The starting design was a 64-residue minibinder set against a mostly helical patch on a MarR-family DNA-binding transcriptional regulator from Alicyclobacillaceae. All structures and binding effects described here were computed, not measured, and may be mistaken.

Target sequence: MMHSAISEEQVRTFEEVLTKLSRVLQAHSPIKRFGLTPTQAYLLRHLYQEGKTKASDLARVADLSPGAVTQVCDELVKMQMVERKRSQEDRRVVFHEITNKGFEILSGLQQERCNIARQLLTELGSEDAEQFIRLMGRVVEFMEMQPIERKTRQTTDISS

Starting design: SDIEKVKAFHAENGPSIYREKIRAAKSPEERRRLRAERRQRVLAAGATLKDPEHRSAFESLDLQ

Predicted structure:
Amino acid sequence: MMHSAISEEQVRTFEEVLTKLSRVLQAHSPIKRFGLTPTQAYLLRHLYQEGKTKASDLARVADLSPGAVTQVCDELVKMQMVERKRSQEDRRVVFHEITNKGFEILSGLQQERCNIARQLLTELGSEDAEQFIRLMGRVVEFMEMQPIERKTRQTTDISS
Amino acid sequence: SDIEKVKAFHAENGPSIYREKIRAAKSPEERRRLRAERRQRVLAAGATLKDPEHRSAFESLDLQ
């Protein structure tokens, strides 16, 4: 009865499978084929969903230094996927906004992600696919409830 | 263009706007109604996009 607990073999097998899955998903990720790094794709998706955004807010949501976000945004601007616009109310404020080319790239990336998902789920078959999605959903929900980076506050903000 | 339609949609129905409405909702039933409302609006907005690839991507990105 007490041996219904999670076994050491289950833990080891899970870690092995998770490691392999991570490697395989990264190897098959379409992001690189669309000319993007993971960080570039993340920022582009954020600008798509949330609209024009200040560099400071992009740094915060991406957990990047101001210099790092500036570099990534420079790259996206050079690729014409993002444009900079100065605030009419405060010209010291610069917003980043997704362009039509950025939307086209993001759309193509999303279509390819769906194509990959369709292939995977088709291989599993409808019943197994449904169960797989359900179980993954439970894991995601559990993980989203866990504290990430329990760092208490900004570590260096002298002014606050 | 389709991106301009998407931007116009997000200005009134974006994730942040609905997140605020849902947080202010007084009951679980109202939260479910708001989520269902946004879902229906995403589908309706997607139908106005000219490019089928844009429609598919928009729905996939915004129905999450």

The binder met the target mainly through its first and fourth helices. From helix 1, I3 lay against target N100 and F103, K7 formed a salt bridge with target E97, and V6 and H10 rested on target Y48. Helix 2 reached target Q49 and E50. Helix 4 ran along the target helix that carries F103 to Q111, and ended with L61 and D62 beside target Y48. This design was the first reference, meaning the best design so far, from which each candidate was made and against which it was judged.

The first candidate carried D62E and was less likely to bind, by the model. Near the end of helix 4, D62 had leaned on target Y48 and made a hydrogen bond to it. Glutamate kept the charge but lost the bond and only grazed the tyrosine, suggesting that its extra methylene put the carboxylate out of position.

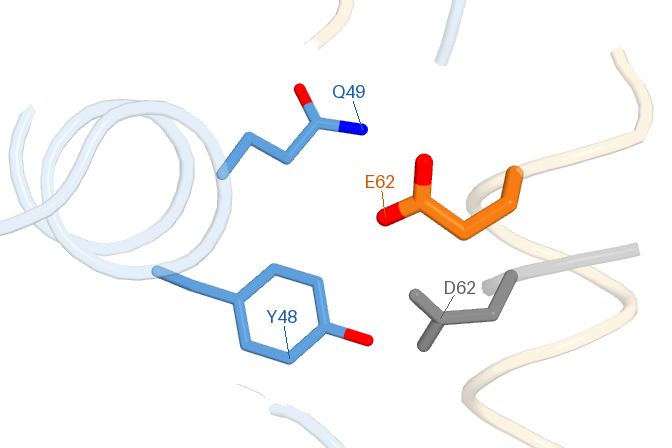
D62E is shown beside target Y48 and Q49, with the old side chain gray, the new one orange and the target's residues blue. The close-ups each come from a single predicted structure, whose polar contacts are dashed; the text follows the consensus of the predictions, so the two can differ.

Combining P15S in helix 2 with H54I in helix 4 made predicted binding far less likely. Serine largely gave up the proline's contact with target Q49. Isoleucine still met target F103 but lost the histidine's packing and hydrogen bond with target E104, and binder K7 no longer packed against target E97. The setback could not be assigned to either replacement alone.

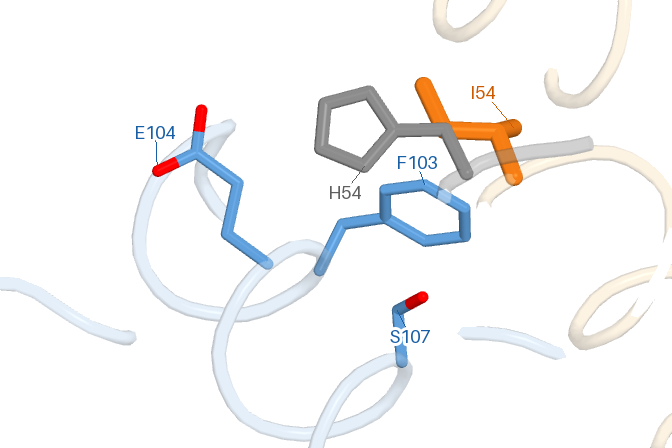
H54I is shown with target F103, E104 and S107.

K7E and S60Y together gave a candidate that the model judged less likely to bind. In helix 1, K7 had paired with target E97 and bonded to the backbone of target I98, whereas glutamate put like charges side by side. In helix 4, tyrosine spread over target Q110, Q111 and C114 but lacked the serine's hydrogen bond to Q110. Either change could have been responsible.

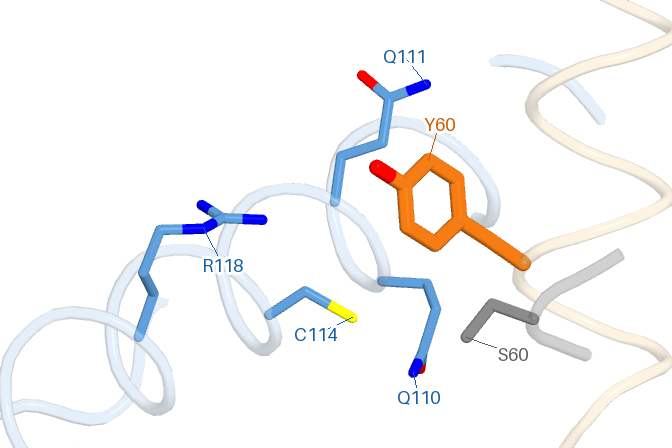
S60Y is shown with target Q110, Q111, C114 and R118.

With I3L, the design became more likely to bind, by the model. Leucine kept the contacts with target N100 and F103 and also reached target T99. It matches isoleucine in size but branches farther from the backbone, which may have suited both this surface and the start of helix 1. This candidate became the reference.

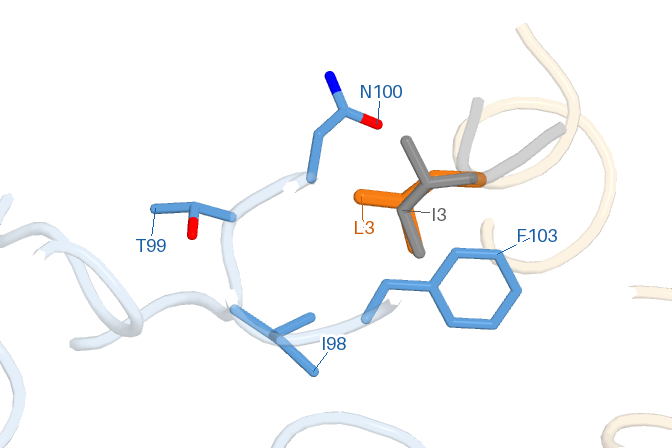
I3L is shown with target I98, T99, N100 and F103.

The next candidate paired L3A with S60E, and its modelled chance of binding fell sharply. Alanine retained target F103 but was too short for T99 and N100. Glutamate lay against target Q110 and C114 without the serine's hydrogen bond, and binder D62 lost its bond to target Y48. Binder V6 now met target F103, but both helices had given up contacts, and their shares of the loss were unclear.

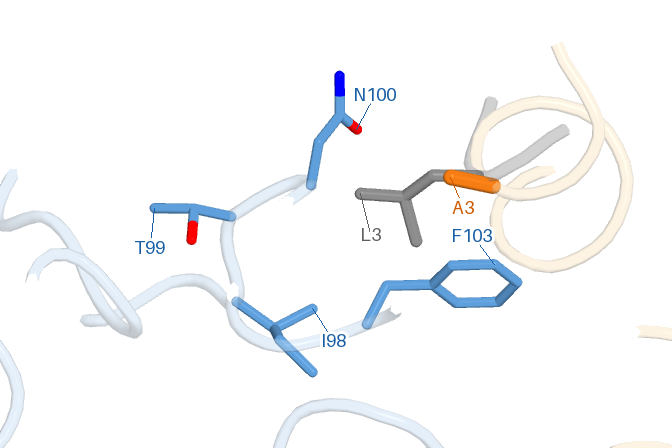
L3A is shown with target I98, T99, N100 and F103.

A57N, midway along helix 4, lowered the predicted likelihood of binding. Asparagine sat on target S107 as alanine had, with no hydrogen bond to reward its polar amide. Binder E53 left target Q111, and binder L61 lost its contacts with target R45 and the hydrogen bond to Q49. The helix seemed to have been unsettled, despite gains elsewhere such as a salt bridge from binder R19 to target E50.

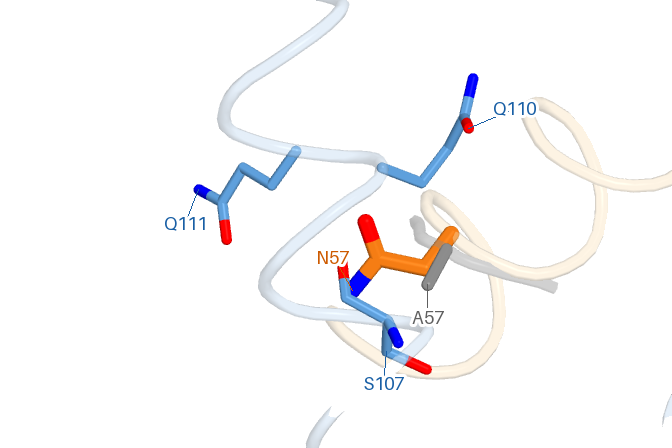
A57N is shown with target S107, Q110 and Q111.

A candidate with H54Y and S56D, both in helix 4, was less likely to bind in the model. Tyrosine stayed on target F103 but bonded to target N100 in place of E104. S56 had only brushed target Q111, and aspartate found no lasting partner. Binder E53, A57 and S60 each lost an interaction as well, so the pair appeared to loosen the helix, even though binder R35 gained a salt bridge to target E144.

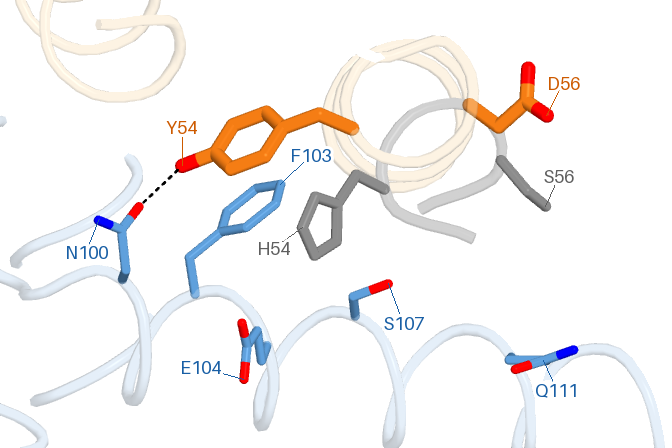
H54Y and S56D are shown with target N100, F103, E104, S107 and Q111.

S60P left the design much less likely to bind, according to the model. Proline touched target Q110 and C114 but had no hydroxyl with which to bond to Q110. It also lacks the backbone amide hydrogen that a helix needs. Distortion of the last turn would explain why binder L61 left target R45 and binder D62 lost its bond to target Y48.

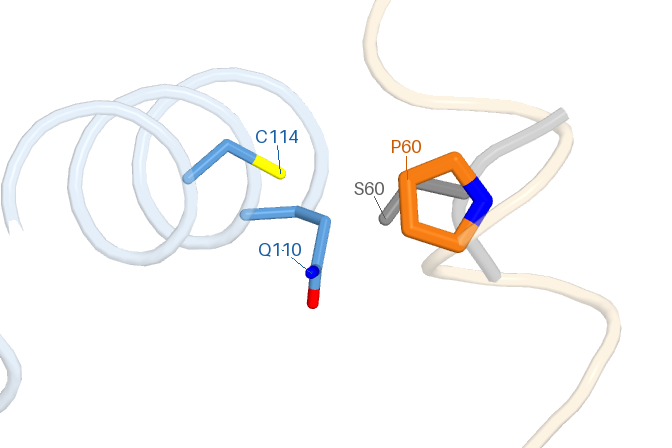
S60P is shown with target Q110 and C114.

After E53R, near the start of helix 4, binding was predicted to be about as likely as before. Arginine lay against target Q111 as glutamate had and added a hydrogen bond involving the backbone, while the bond between binder L61 and target Q49 disappeared. The sign of the charge here seemed to matter little, and the reference was retained.

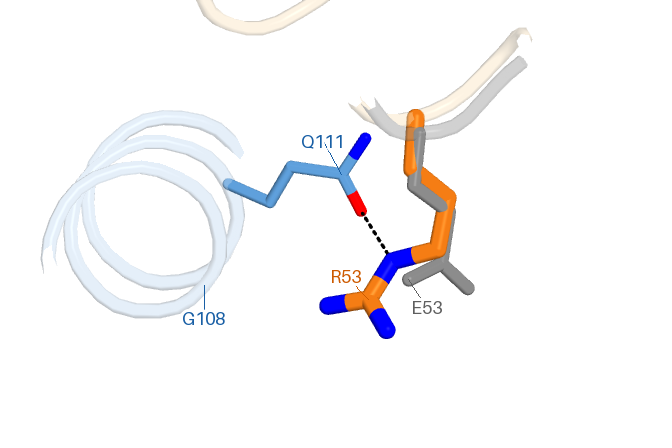
E53R is shown with target G108 and Q111.

The model rated D2N, at the start of helix 1, as less likely to bind. Both side chains merely skimmed target F103, so the direct contact did not explain the result. Elsewhere, binder H10 drew away from target Q49 and binder H54 packed less against target E104, although binder R19 paired with target E50. A negative charge can stabilize the first turn of a helix, and its removal may have mattered.

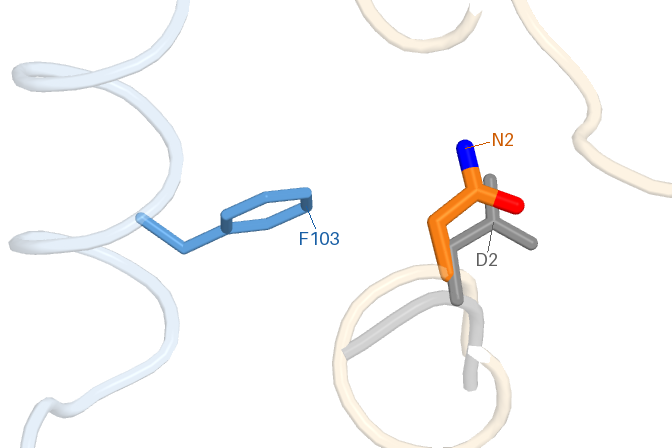
D2N is shown with target F103.

F58V in helix 4 also reduced the modelled chance of binding. Phenylalanine had made only glancing contact with target Y48. Valine rested on target F103 and binder L61 gained a backbone hydrogen bond with target R45, while binder E53 lost target Q111. These exchanges offered no clear explanation.

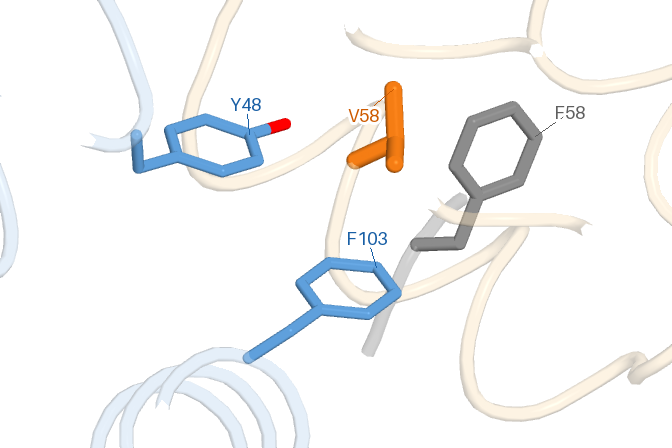
F58V is shown with target Y48 and F103.

F58W, at the same position, was far less likely to bind, by the model. Tryptophan touched target Y48 as lightly as phenylalanine had, and the only other change was a new contact between binder V6 and target F103. Since smaller and larger side chains both fared worse, F58 may have been a close fit within the binder's own structure.

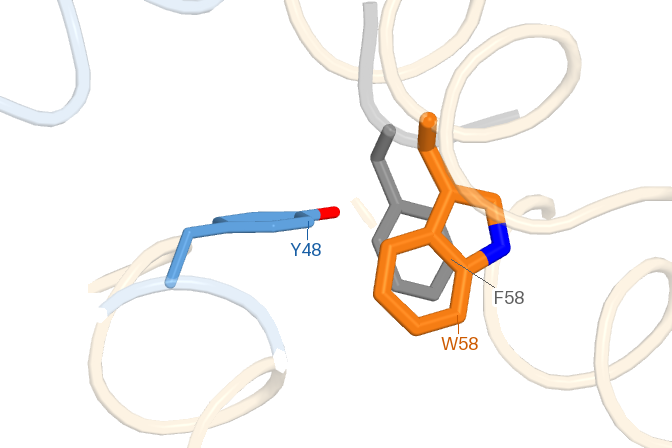
F58W is shown with target Y48.

A57T left the predicted likelihood of binding essentially unchanged. Threonine kept target S107, reached Q110 and made a hydrogen bond to Q111, as did binder S56. Against these gains, binder E53 came near the like charge of target E104, and binder L61 lost its bond to target Q49. A compact side chain with a polar partner appeared tolerable here, but the replacement was not carried forward.

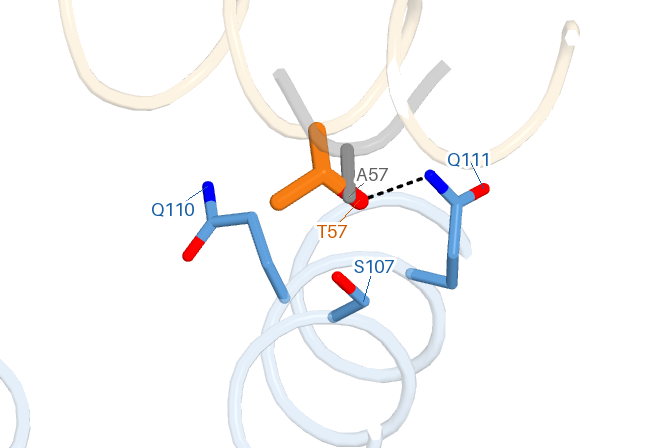
A57T is shown with target S107, Q110 and Q111.

E53V and E59L, made together in helix 4, gave a candidate more likely to bind, by the model. Valine kept the contact with target Q111 and added target S107, presenting a compact nonpolar surface to the target helix. Position 59 had no persistent target contact before or after, though leucine could have helped the binder's own helix. The pair also removed negative charge from a binder facing acidic residues. Neither replacement was tried alone, and both joined L3 in the new reference.

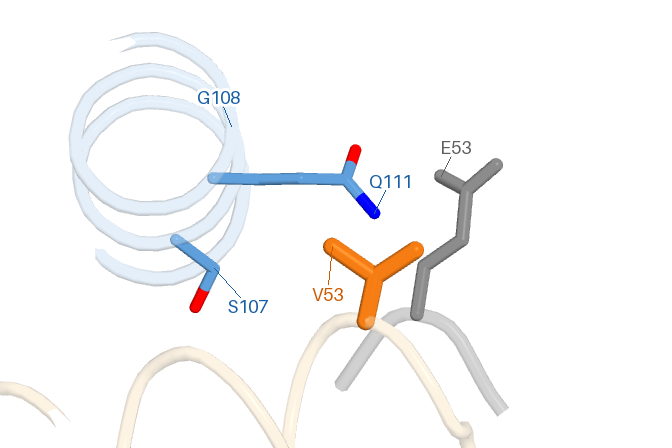
E53V is shown with target S107, G108 and Q111.

When A57M was introduced, the model found binding less likely. Alanine in this reference touched target S107 and Q110, and methionine extended to Y48, F103 and L106 as well. Binder D62, however, lost its hydrogen bond to target Y48. The longer side chain probably crowded a space that was already well fitted.

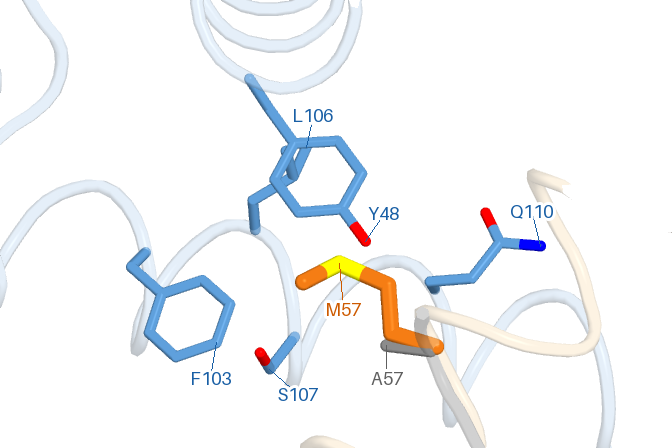
A57M is shown with target Y48, F103, L106, S107 and Q110.

H10F with A57F likewise made binding less likely in the prediction. In helix 1, F10 still lay on target Y48 and Q49 but could not reproduce the histidine's hydrogen bond to the Y48 backbone. F57 covered the same broad patch as methionine, while binder L61 lost target R45 and Q110, and binder D62 again lost its bond to target Y48. Crowding was plausible, though its effect could not be separated from that of H10F.

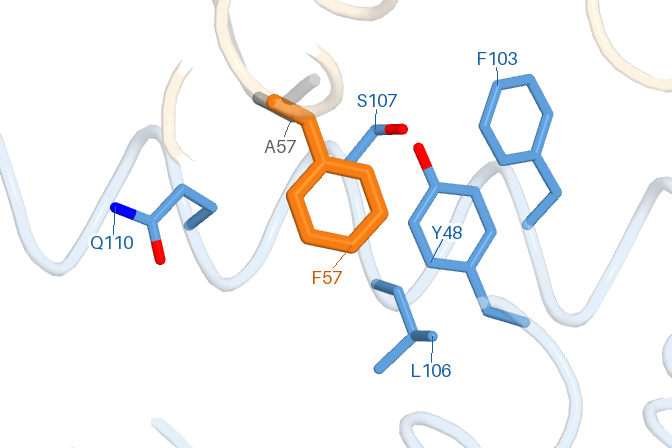
A57F is shown with target Y48, F103, L106, S107 and Q110.

The candidate carrying H54M was less likely to bind, by the model. Methionine preserved the packing against target F103 and E104 but not the hydrogen bond to E104. The outcome was worse even though binder D51 no longer sat near the like charge of that glutamate. Isoleucine and tyrosine had also forfeited this bond, and the single replacement gave the clearest indication of its value.

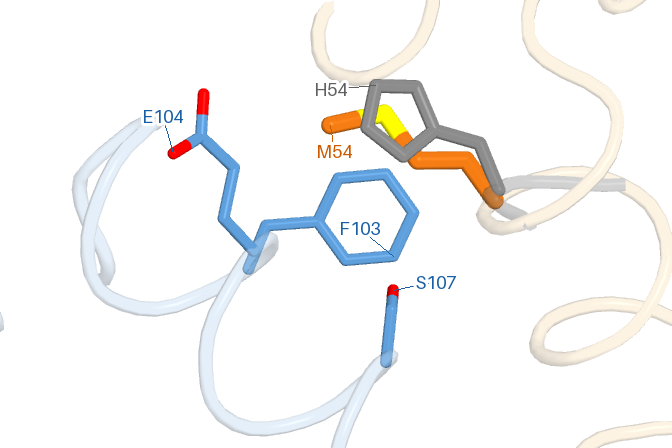
H54M is shown with target F103, E104 and S107.

The best design overall carried I3L, E53V and E59L. By the model, it was far more likely to bind than the starting design, and its interface was predicted with confidence.

Final design: SDLEKVKAFHAENGPSIYREKIRAAKSPEERRRLRAERRQRVLAAGATLKDPVHRSAFLSLDLQ

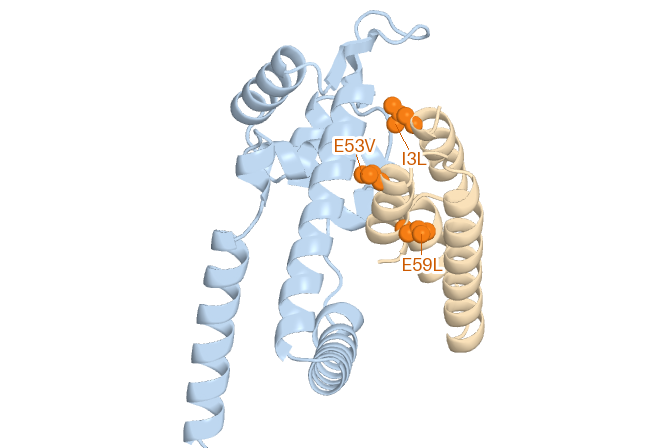
The whole final complex is shown with the target pale blue, the binder pale orange and the side chains that differ from the start as orange spheres.

Against this target, the predictions favored a binder that spanned the surface from Y48 to Q111 with closely fitting side chains and well-placed hydrogen bonds. In helix 1, they preferred leucine at position 3, against target N100 and F103. The best design also kept K7 opposite target E97 and V6 and H10 on target Y48, with P15 and S16 of helix 2 at target Q49 and E50, although none of these was tested alone. In helix 4, the predictions favored histidine at 54 to meet target F103 and bond to E104, alanine or threonine at 57 over target S107, serine at 60 to bond to target Q110, and aspartate at 62 to bond to target Y48. L61, never replaced, packed among target R45, Y48, L106 and Q110. Valine at 53 and leucine at 59 were favored as a pair, and D2 and F58 were best left in place despite their scant contact with the target.

The predictions disfavored asparagine or bulky side chains at binder position 57, proline at 60, a longer acid at 62 and, more tentatively, a negative charge facing target E97. Touching more of the target did not help when it came at the expense of the hydrogen bonds to target Y48 or Q110.